# Mutating a minibinder against a Micrococcales plasmid activator

The target is the plasmid replication, integration and excision activator from Micrococcales.

Target sequence: MSTYAVDSSRQELRATGVIEPAPVWEQTADGKRRPSDAQDRNEQGMPLWLVEVMYASEMFGRQQTVTANVLVPSPAMPALPAFEPVPFEGLSVNVYAPRNGAGVRESWSAEGIKSSGQGQQAQKQQQAEQRRGE

Starting binder sequence: SKEKIIKFLADVAGKGRSKRRRKQIYNGAASASYKMLIWLAENLANSIDDGETKEIAVESARILRELERAAQ

Every structure and outcome here is a computed prediction, and none has been measured.

## Trial 1: R17Q+M36L

In the starting binder, loop residue Arg17 forms a salt bridge with target Glu52, and Met36 in helix 3 rests against target Phe83 and Glu84. For the R17Q+M36L variant, the predicted strength of binding shrinks.

The variant cannot be placed reliably on the target. Neutral glutamine cannot keep the salt bridge, and branched leucine may fit less easily than flexible methionine, so either mutation could be responsible. The starting design remains the parent sequence, the one on which the next trial builds.

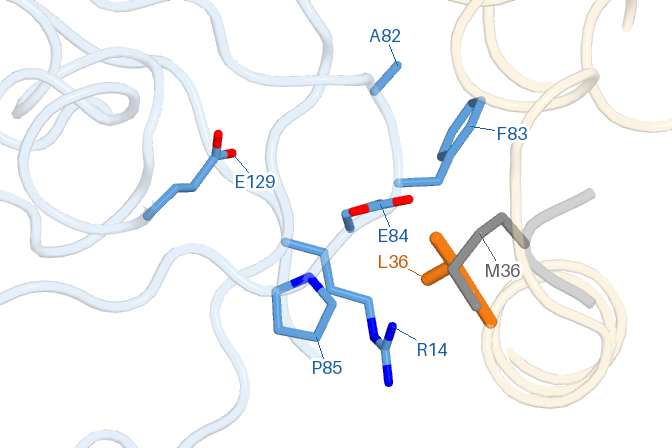
M36L near target Arg14, Phe83 and Glu84, with the old side chain gray, the new one orange and target residues blue. Each close-up shows one of several predicted models, with close polar atoms joined by dashes; some don't hold up in repeat predictions, and the text doesn't count them.

## Trial 2: R21M+A32K+E68L

Binder Arg21 in helix 2 lies against target Val18 and pairs with target Glu20. The binder's loop residue Ala32 grazes target Ala82 and Phe83, while its Glu68 in helix 4 has no lasting contact. The R21M+A32K+E68L variant is expected to show weaker binding than the parent sequence.

No dependable bound structure emerges. Removing a polar partner for target Glu20 is one plausible cost, and crowding by the new lysine is another. The mutations are dropped.

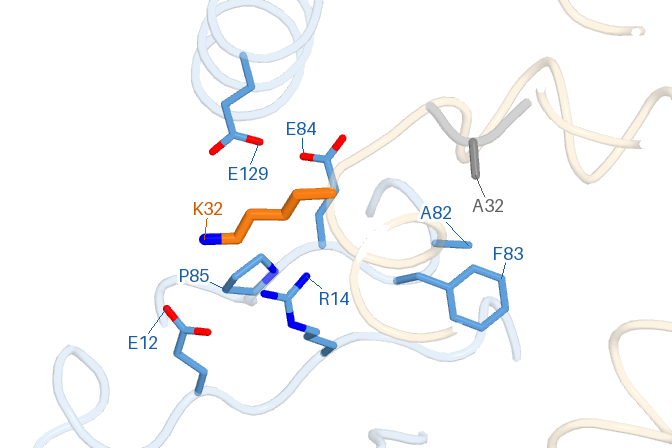
A32K, with the variant laid onto the earlier design's pose, near target Ala82, Phe83 and Glu84.

## Trial 3: Q24M+K35E+N43Q

Binder Gln24 in helix 2 contacts target Val18. In binder helix 3, Lys35 has no steady partner and Asn43 hydrogen-bonds to target Thr65. The Q24M+K35E+N43Q substitution greatly enhances predicted affinity for the target.

The new residues largely repeat the old pattern: Met24 meets target Val18, Gln43 bonds to target Thr65, and Glu35 is unpaired. These contacts do not explain the gain, although replacing a positive charge with a negative one might suit the surface around target Arg14. This variant becomes the parent sequence.

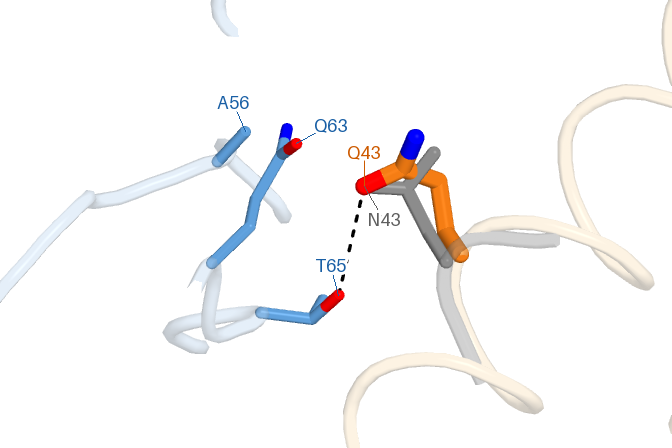
N43Q beside target Ala56, Gln63 and Thr65.

## Trial 4: A13L+N46E

Binder Ala13 in helix 1 makes no consistent contact, and Asn46 in helix 3 only brushes target Gln63. If A13L+N46E is applied to the binder, binding is predicted to go up.

Leu13 now reaches target Met54 and Phe83, while binder Glu46 has no regular partner. The likely benefit is that leucine covers a hydrophobic patch that alanine is too short to reach. Both mutations are carried forward.

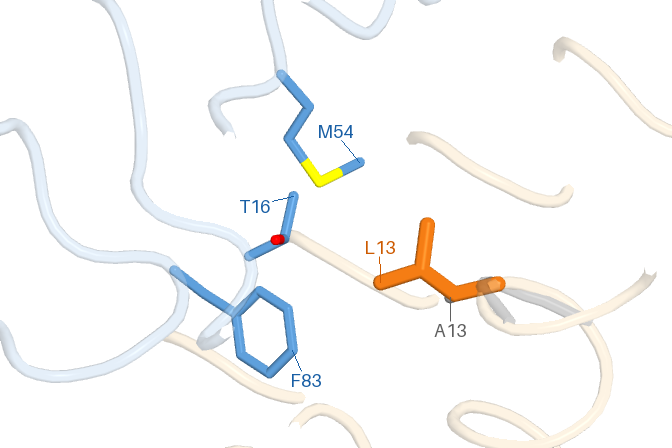
A13L with target Thr16, Met54 and Phe83.

## Trial 5: M36G+E46Y

In binder helix 3, Met36 lies against target Phe83 and Glu84, and Glu46 has no stable contact. For the M36G+E46Y variant, the computed strength of binding grows.

Gly36 only skims target Phe83, and binder Tyr46 finds no partner. Elsewhere, binder Ser33 gains a hydrogen bond to target Glu84 and binder Glu35 a salt bridge with target Arg14, while binder Ala29 and Trp39 lose their packing against target Phe83. Removing the methionine side chain may let this stretch settle where the polar pairs can form. Both mutations enter the parent sequence.

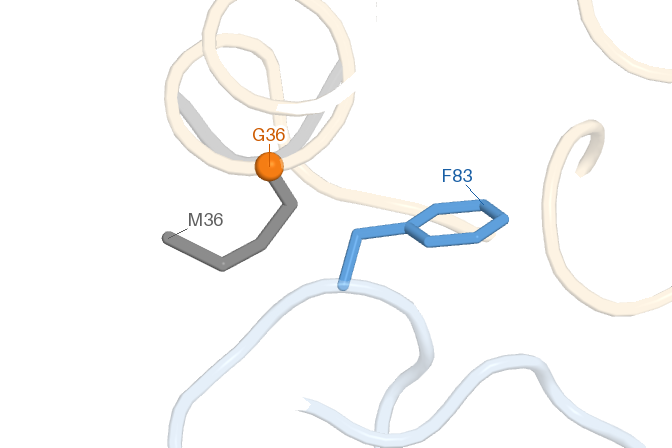
M36G beside target Phe83, with the old binder laid onto the new pose.

## Trial 6: G36L+L37Y

Gly36 and Leu37, neighbors in binder helix 3, each make glancing contact with target Phe83. The G36L+L37Y variant is expected to bind far more weakly than the parent sequence.

Its position on the target is uncertain, so no new contacts can be assigned. Enlarging two adjacent residues probably crowds the target's aromatic ring, though their effects cannot be separated. Neither mutation is kept.

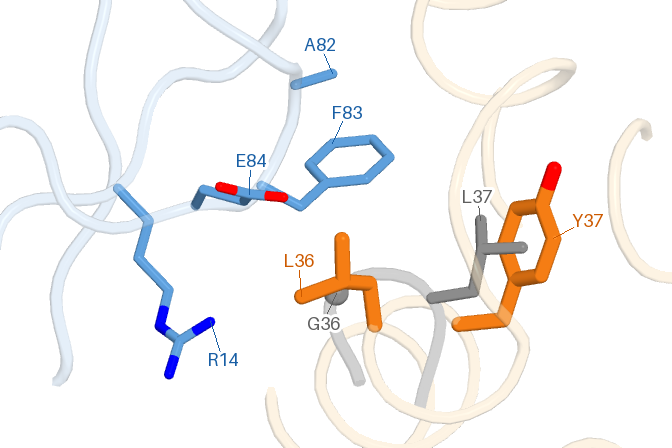
G36L+L37Y near target Arg14, Ala82, Phe83 and Glu84.

## Trial 7: A29S+E35I

Binder Ala29 in helix 2 lightly touches target Phe83, and binder Glu35 pairs with target Arg14. The A29S+E35I substitution reduces modelled affinity for the target.

Binder Ser29 and Leu37 both sit more closely against target Phe83, but the new isoleucine has no steady contact. Losing the salt bridge seems to outweigh the added packing. The parent sequence stands.

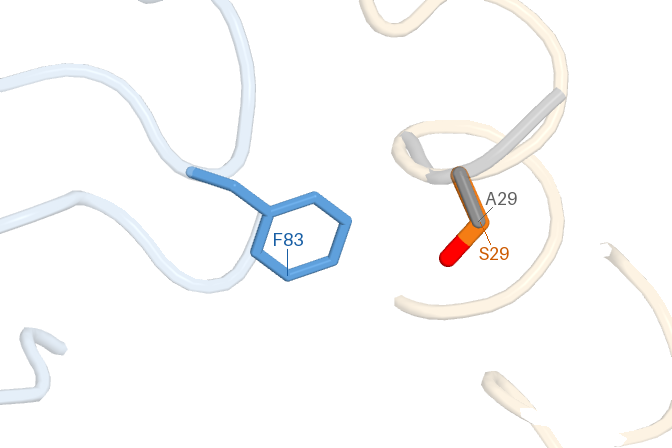
A29S next to target Phe83.

## Trial 8: M24Q+Y46N

Binder Met24 rests on target Val18, while binder Tyr46 has no persistent contact. If M24Q+Y46N is applied, predicted binding stays about flat.

Gln24 keeps the contact with target Val18 and adds a hydrogen bond to the backbone of target Ile19, and Asn46 grazes target Gln63. Both mutations restore starting residues, which suggests that neither position drives the earlier gains. The parent sequence is retained.

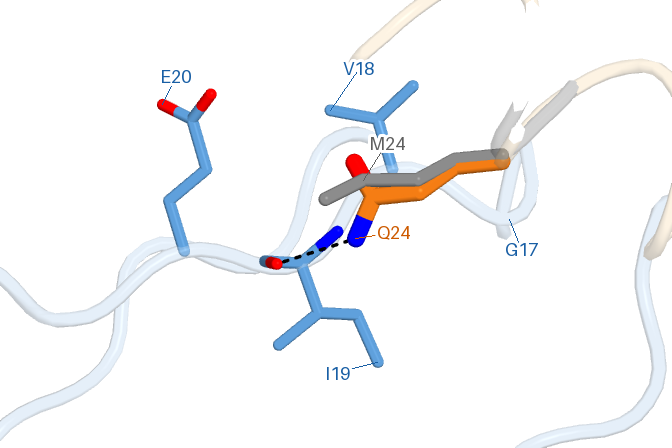
M24Q alongside target Gly17, Val18, Ile19 and Glu20.

## Trial 9: I25G+L37V

Binder Ile25 in helix 2 presses against target Val18, and binder Leu37 brushes target Phe83. For the I25G+L37V variant, the predicted strength of binding shrinks sharply.

No reliable complex is obtained. Glycine removes a hydrophobic contact and may loosen helix 2, while valine is shorter than leucine and less suited to a helix. Either could contribute, and both are discarded.

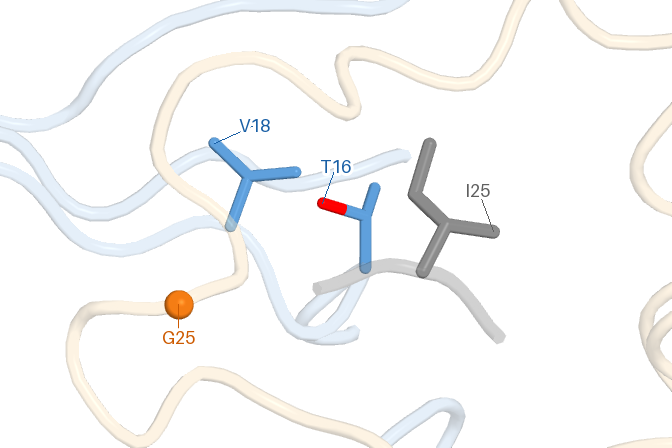
I25G near target Thr16 and Val18, with the variant laid onto the earlier design's pose.

## Trial 10: M24Q+G36I+Q43N

Binder Met24 contacts target Val18, binder Gly36 skims target Phe83, and binder Gln43 hydrogen-bonds to target Thr65. The M24Q+G36I+Q43N variant is predicted to show much weaker binding than the parent sequence.

Ile36 now lies against target Phe83 and Glu84. Binder Gln24 bonds to target Ile19, and binder Asn43 and Ser47 to target Thr65, all through backbone atoms. However, binder Ser33 and Glu35 lose their links to target Glu84 and Arg14, and binder Arg21 loses packing against target Glu20. Bulk at binder position 36 plausibly pushes the polar pairs apart. The variant is set aside.

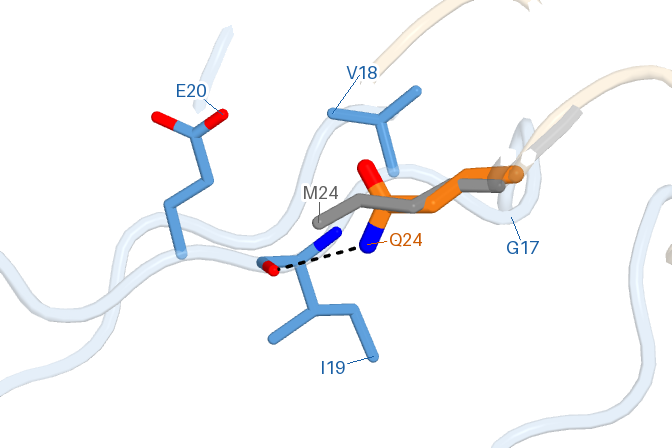
M24Q with target Val18, Ile19 and Glu20.

## Trial 11: L13I+E35L+G36T

Binder Leu13 spans target Met54 and Phe83, binder Glu35 pairs with target Arg14, and binder Gly36 just reaches target Phe83. The L13I+E35L+G36T substitution reduces predicted affinity.

Binder Ile13 and Thr36 contact target Phe83, but the isoleucine loses target Met54. The salt bridge to target Arg14 disappears, as does binder Ser33's bond to target Glu84. New polar links from binder Gln43, Ser47 and Asp49 to target Gln63, Thr65 and Arg62, respectively, apparently do not compensate. The parent sequence is unchanged.

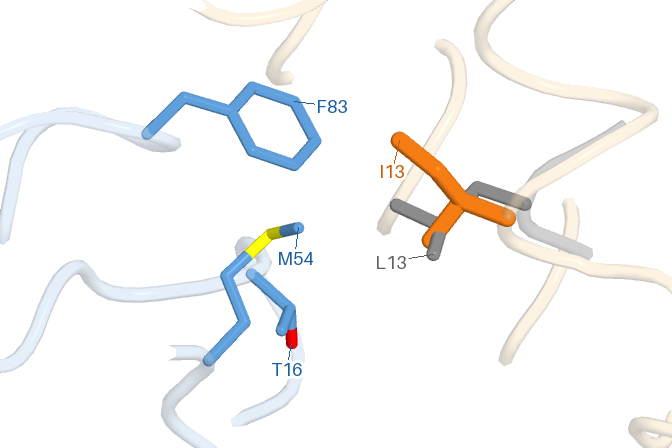
L13I among target Thr16, Met54 and Phe83.

## Trial 12: E35I+L37A

In binder helix 3, Glu35 holds the salt bridge with target Arg14 and Leu37 lies at the edge of target Phe83. If E35I+L37A is applied, binding is expected to go down.

Neither new residue keeps a steady contact, although binder Ala29 closes on target Phe83 and binder Gln43 bonds to target Gln63. The missing negative charge is again a likely cause, with the shortened leucine a possible contributor. The mutations are not kept.

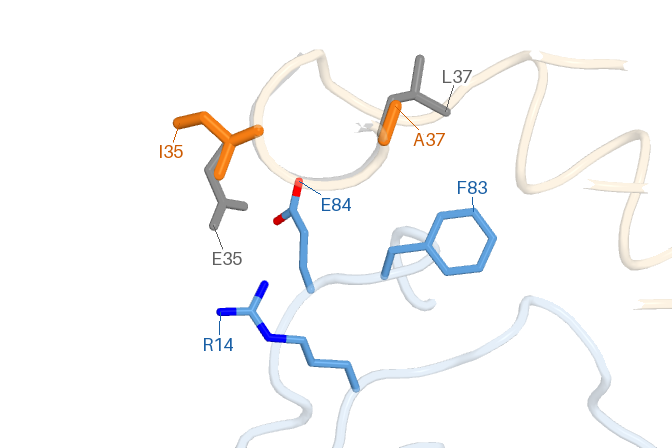
E35I+L37A near target Arg14, Phe83 and Glu84.

## Trial 13: R20S+Q43N+A71P

Binder Arg20 in helix 2 forms a salt bridge with target Glu20, binder Gln43 bonds to target Thr65, and Ala71 in binder helix 4 has no regular contact. For the R20S+Q43N+A71P variant, the modelled strength of binding persists.

Ser20 hardly reaches target Glu20. Binder Asn43 rests against target Thr65, and both it and binder Ser47 form backbone hydrogen bonds with that threonine. The lost salt bridge may be dispensable because binder Arg21 can serve the same glutamate, or the new contacts may offset it. The parent sequence stays.

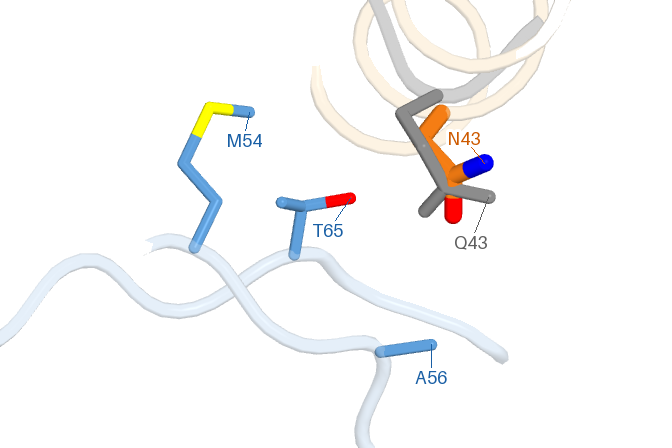
Q43N beside target Met54, Ala56 and Thr65.

## Trial 14: R21Q+E35D

Binder Arg21 lies across target Val18 and Glu20, forming a salt bridge with the latter, and binder Glu35 pairs with target Arg14. The R21Q+E35D variant is expected to show binding on par with the parent sequence.

Gln21 still touches target Val18 and hydrogen-bonds to target Glu20, while Asp35 preserves the bridge to target Arg14. This suggests that a polar side chain suffices at binder position 21, and that charge matters more than length at 35. Neither mutation is adopted.

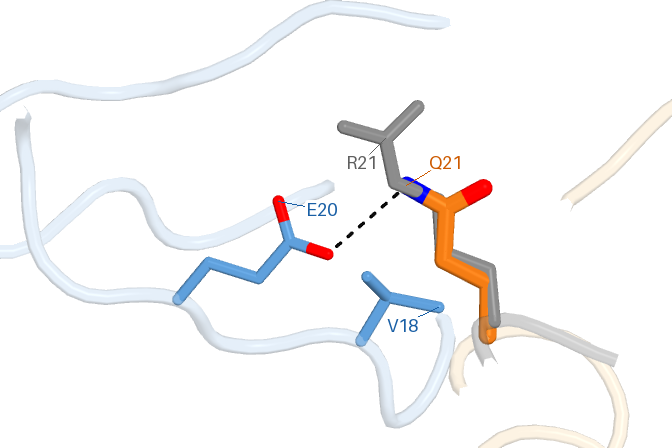
R21Q with target Val18 and Glu20.

## Trial 15: I25L+E35V+L37R

Binder Ile25 sits against target Val18, binder Glu35 bridges to target Arg14, and binder Leu37 grazes target Phe83. The I25L+E35V+L37R substitution reduces computed affinity for the target.

Leu25 covers target Thr16 as well as Val18, but binder Val35 and Arg37 have no lasting partners, and binder Arg21 loses packing against target Glu20. Binder Gln43 and Asp49 gain polar links to target Gln63 and Arg62, which seem unable to replace the pairing with target Arg14. The variant is dropped.

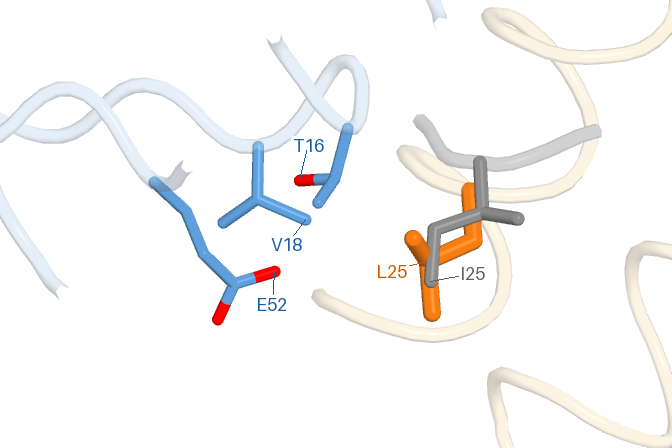
I25L near target Thr16, Val18 and Glu52.

## Trial 16: M24F+L37M

Binder Met24 contacts target Val18, and binder Leu37 makes marginal contact with target Phe83. If M24F+L37M is applied, binding is predicted to go down.

Phe24 stays on target Val18, binder Met37 has no steady contact, and binder Ala29 settles against target Phe83. These small shifts offer no clear explanation for the loss. The parent sequence is retained.

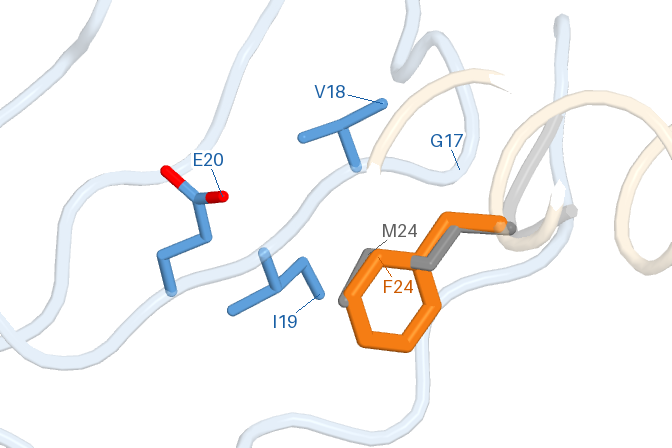
M24F alongside target Gly17, Val18, Ile19 and Glu20.

## Trial 17: A29R+A71I

Binder Ala29 brushes target Phe83, while binder Ala71 has no consistent target contact. For the A29R+A71I variant, the expected strength of binding shrinks greatly.

Neither new side chain engages the target steadily, and binder Leu37 moves against target Phe83. The contacts do not account for so large a drop, though a long, charged arginine may be hard to accommodate beside the aromatic ring. Both mutations are discarded.

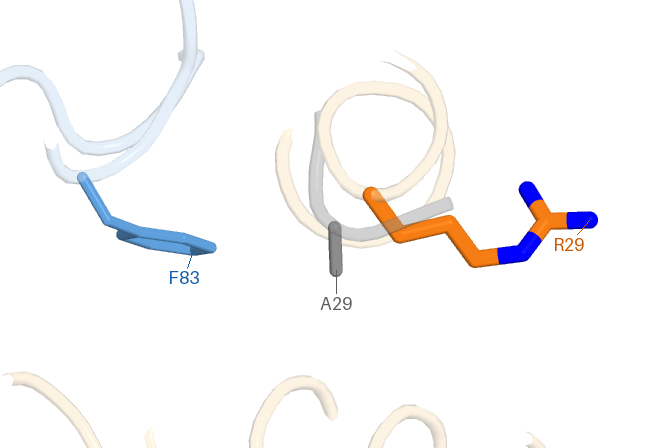
A29R next to target Phe83.

## Trial 18: L13I+Y46E

Binder Leu13 covers target Met54 and Phe83, and binder Tyr46 has no stable partner. The L13I+Y46E variant is predicted to bind about as well as the parent sequence.

Ile13 keeps both hydrophobic contacts, and Glu46 lightly touches target Gln63. Binder Ser47 gains contact with target Gln64 and a hydrogen bond to target Thr65. Either leucine or isoleucine appears able to cover the hydrophobic patch. The parent sequence stands.

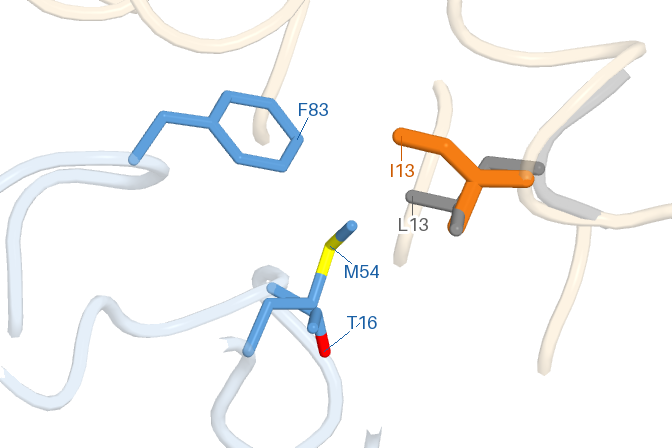
L13I with target Thr16, Met54 and Phe83.

## Final design: A13L+Q24M+K35E+M36G+N43Q+N46Y

The best design is the one from trial 5. It is predicted to bind far more strongly than the starting binder, and its interface is modelled with confidence.

Final binder sequence: SKEKIIKFLADVLGKGRSKRRRKMIYNGAASASYEGLIWLAEQLAYSIDDGETKEIAVESARILRELERAAQ

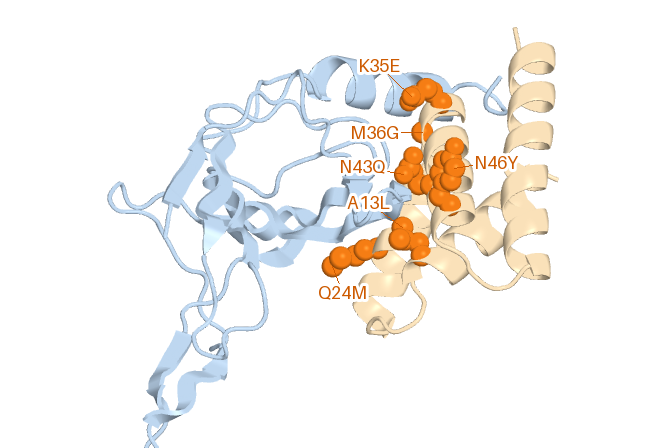
The whole final complex, with the target pale blue, the binder pale orange and the side chains that differ from the start as orange spheres.

## What this target wants from a binder

The predictions favor hydrophobic cover for two patches. Binder Leu13 and Leu40 lie over target Met54 and Phe83, with binder Trp39 against target Met54 and Arg14. Binder Arg21, Met24 and Ile25 gather around target Val18. Isoleucine appears acceptable at binder position 13, and glutamine at 24.

Around these patches, they favor complementary polar groups, most consistently an acid at binder position 35 facing target Arg14. Binder Arg17 pairs with target Glu52, binder Ser33 with target Glu84, and glutamine or asparagine at binder position 43 with target Thr65. Arginine or glutamine at binder position 21 serves target Glu20, while binder Arg20 seems replaceable and position 46 permissive.

Near target Phe83, the predictions favor small binder residues, glycine at 36 and alanine at 29. They disfavor variants that enlarge these, put a hydrophobic residue at 35, strip position 25 to glycine or replace binder Leu37, even when contacts appear elsewhere. Because every trial combines mutations, each of these single-position preferences is an inference.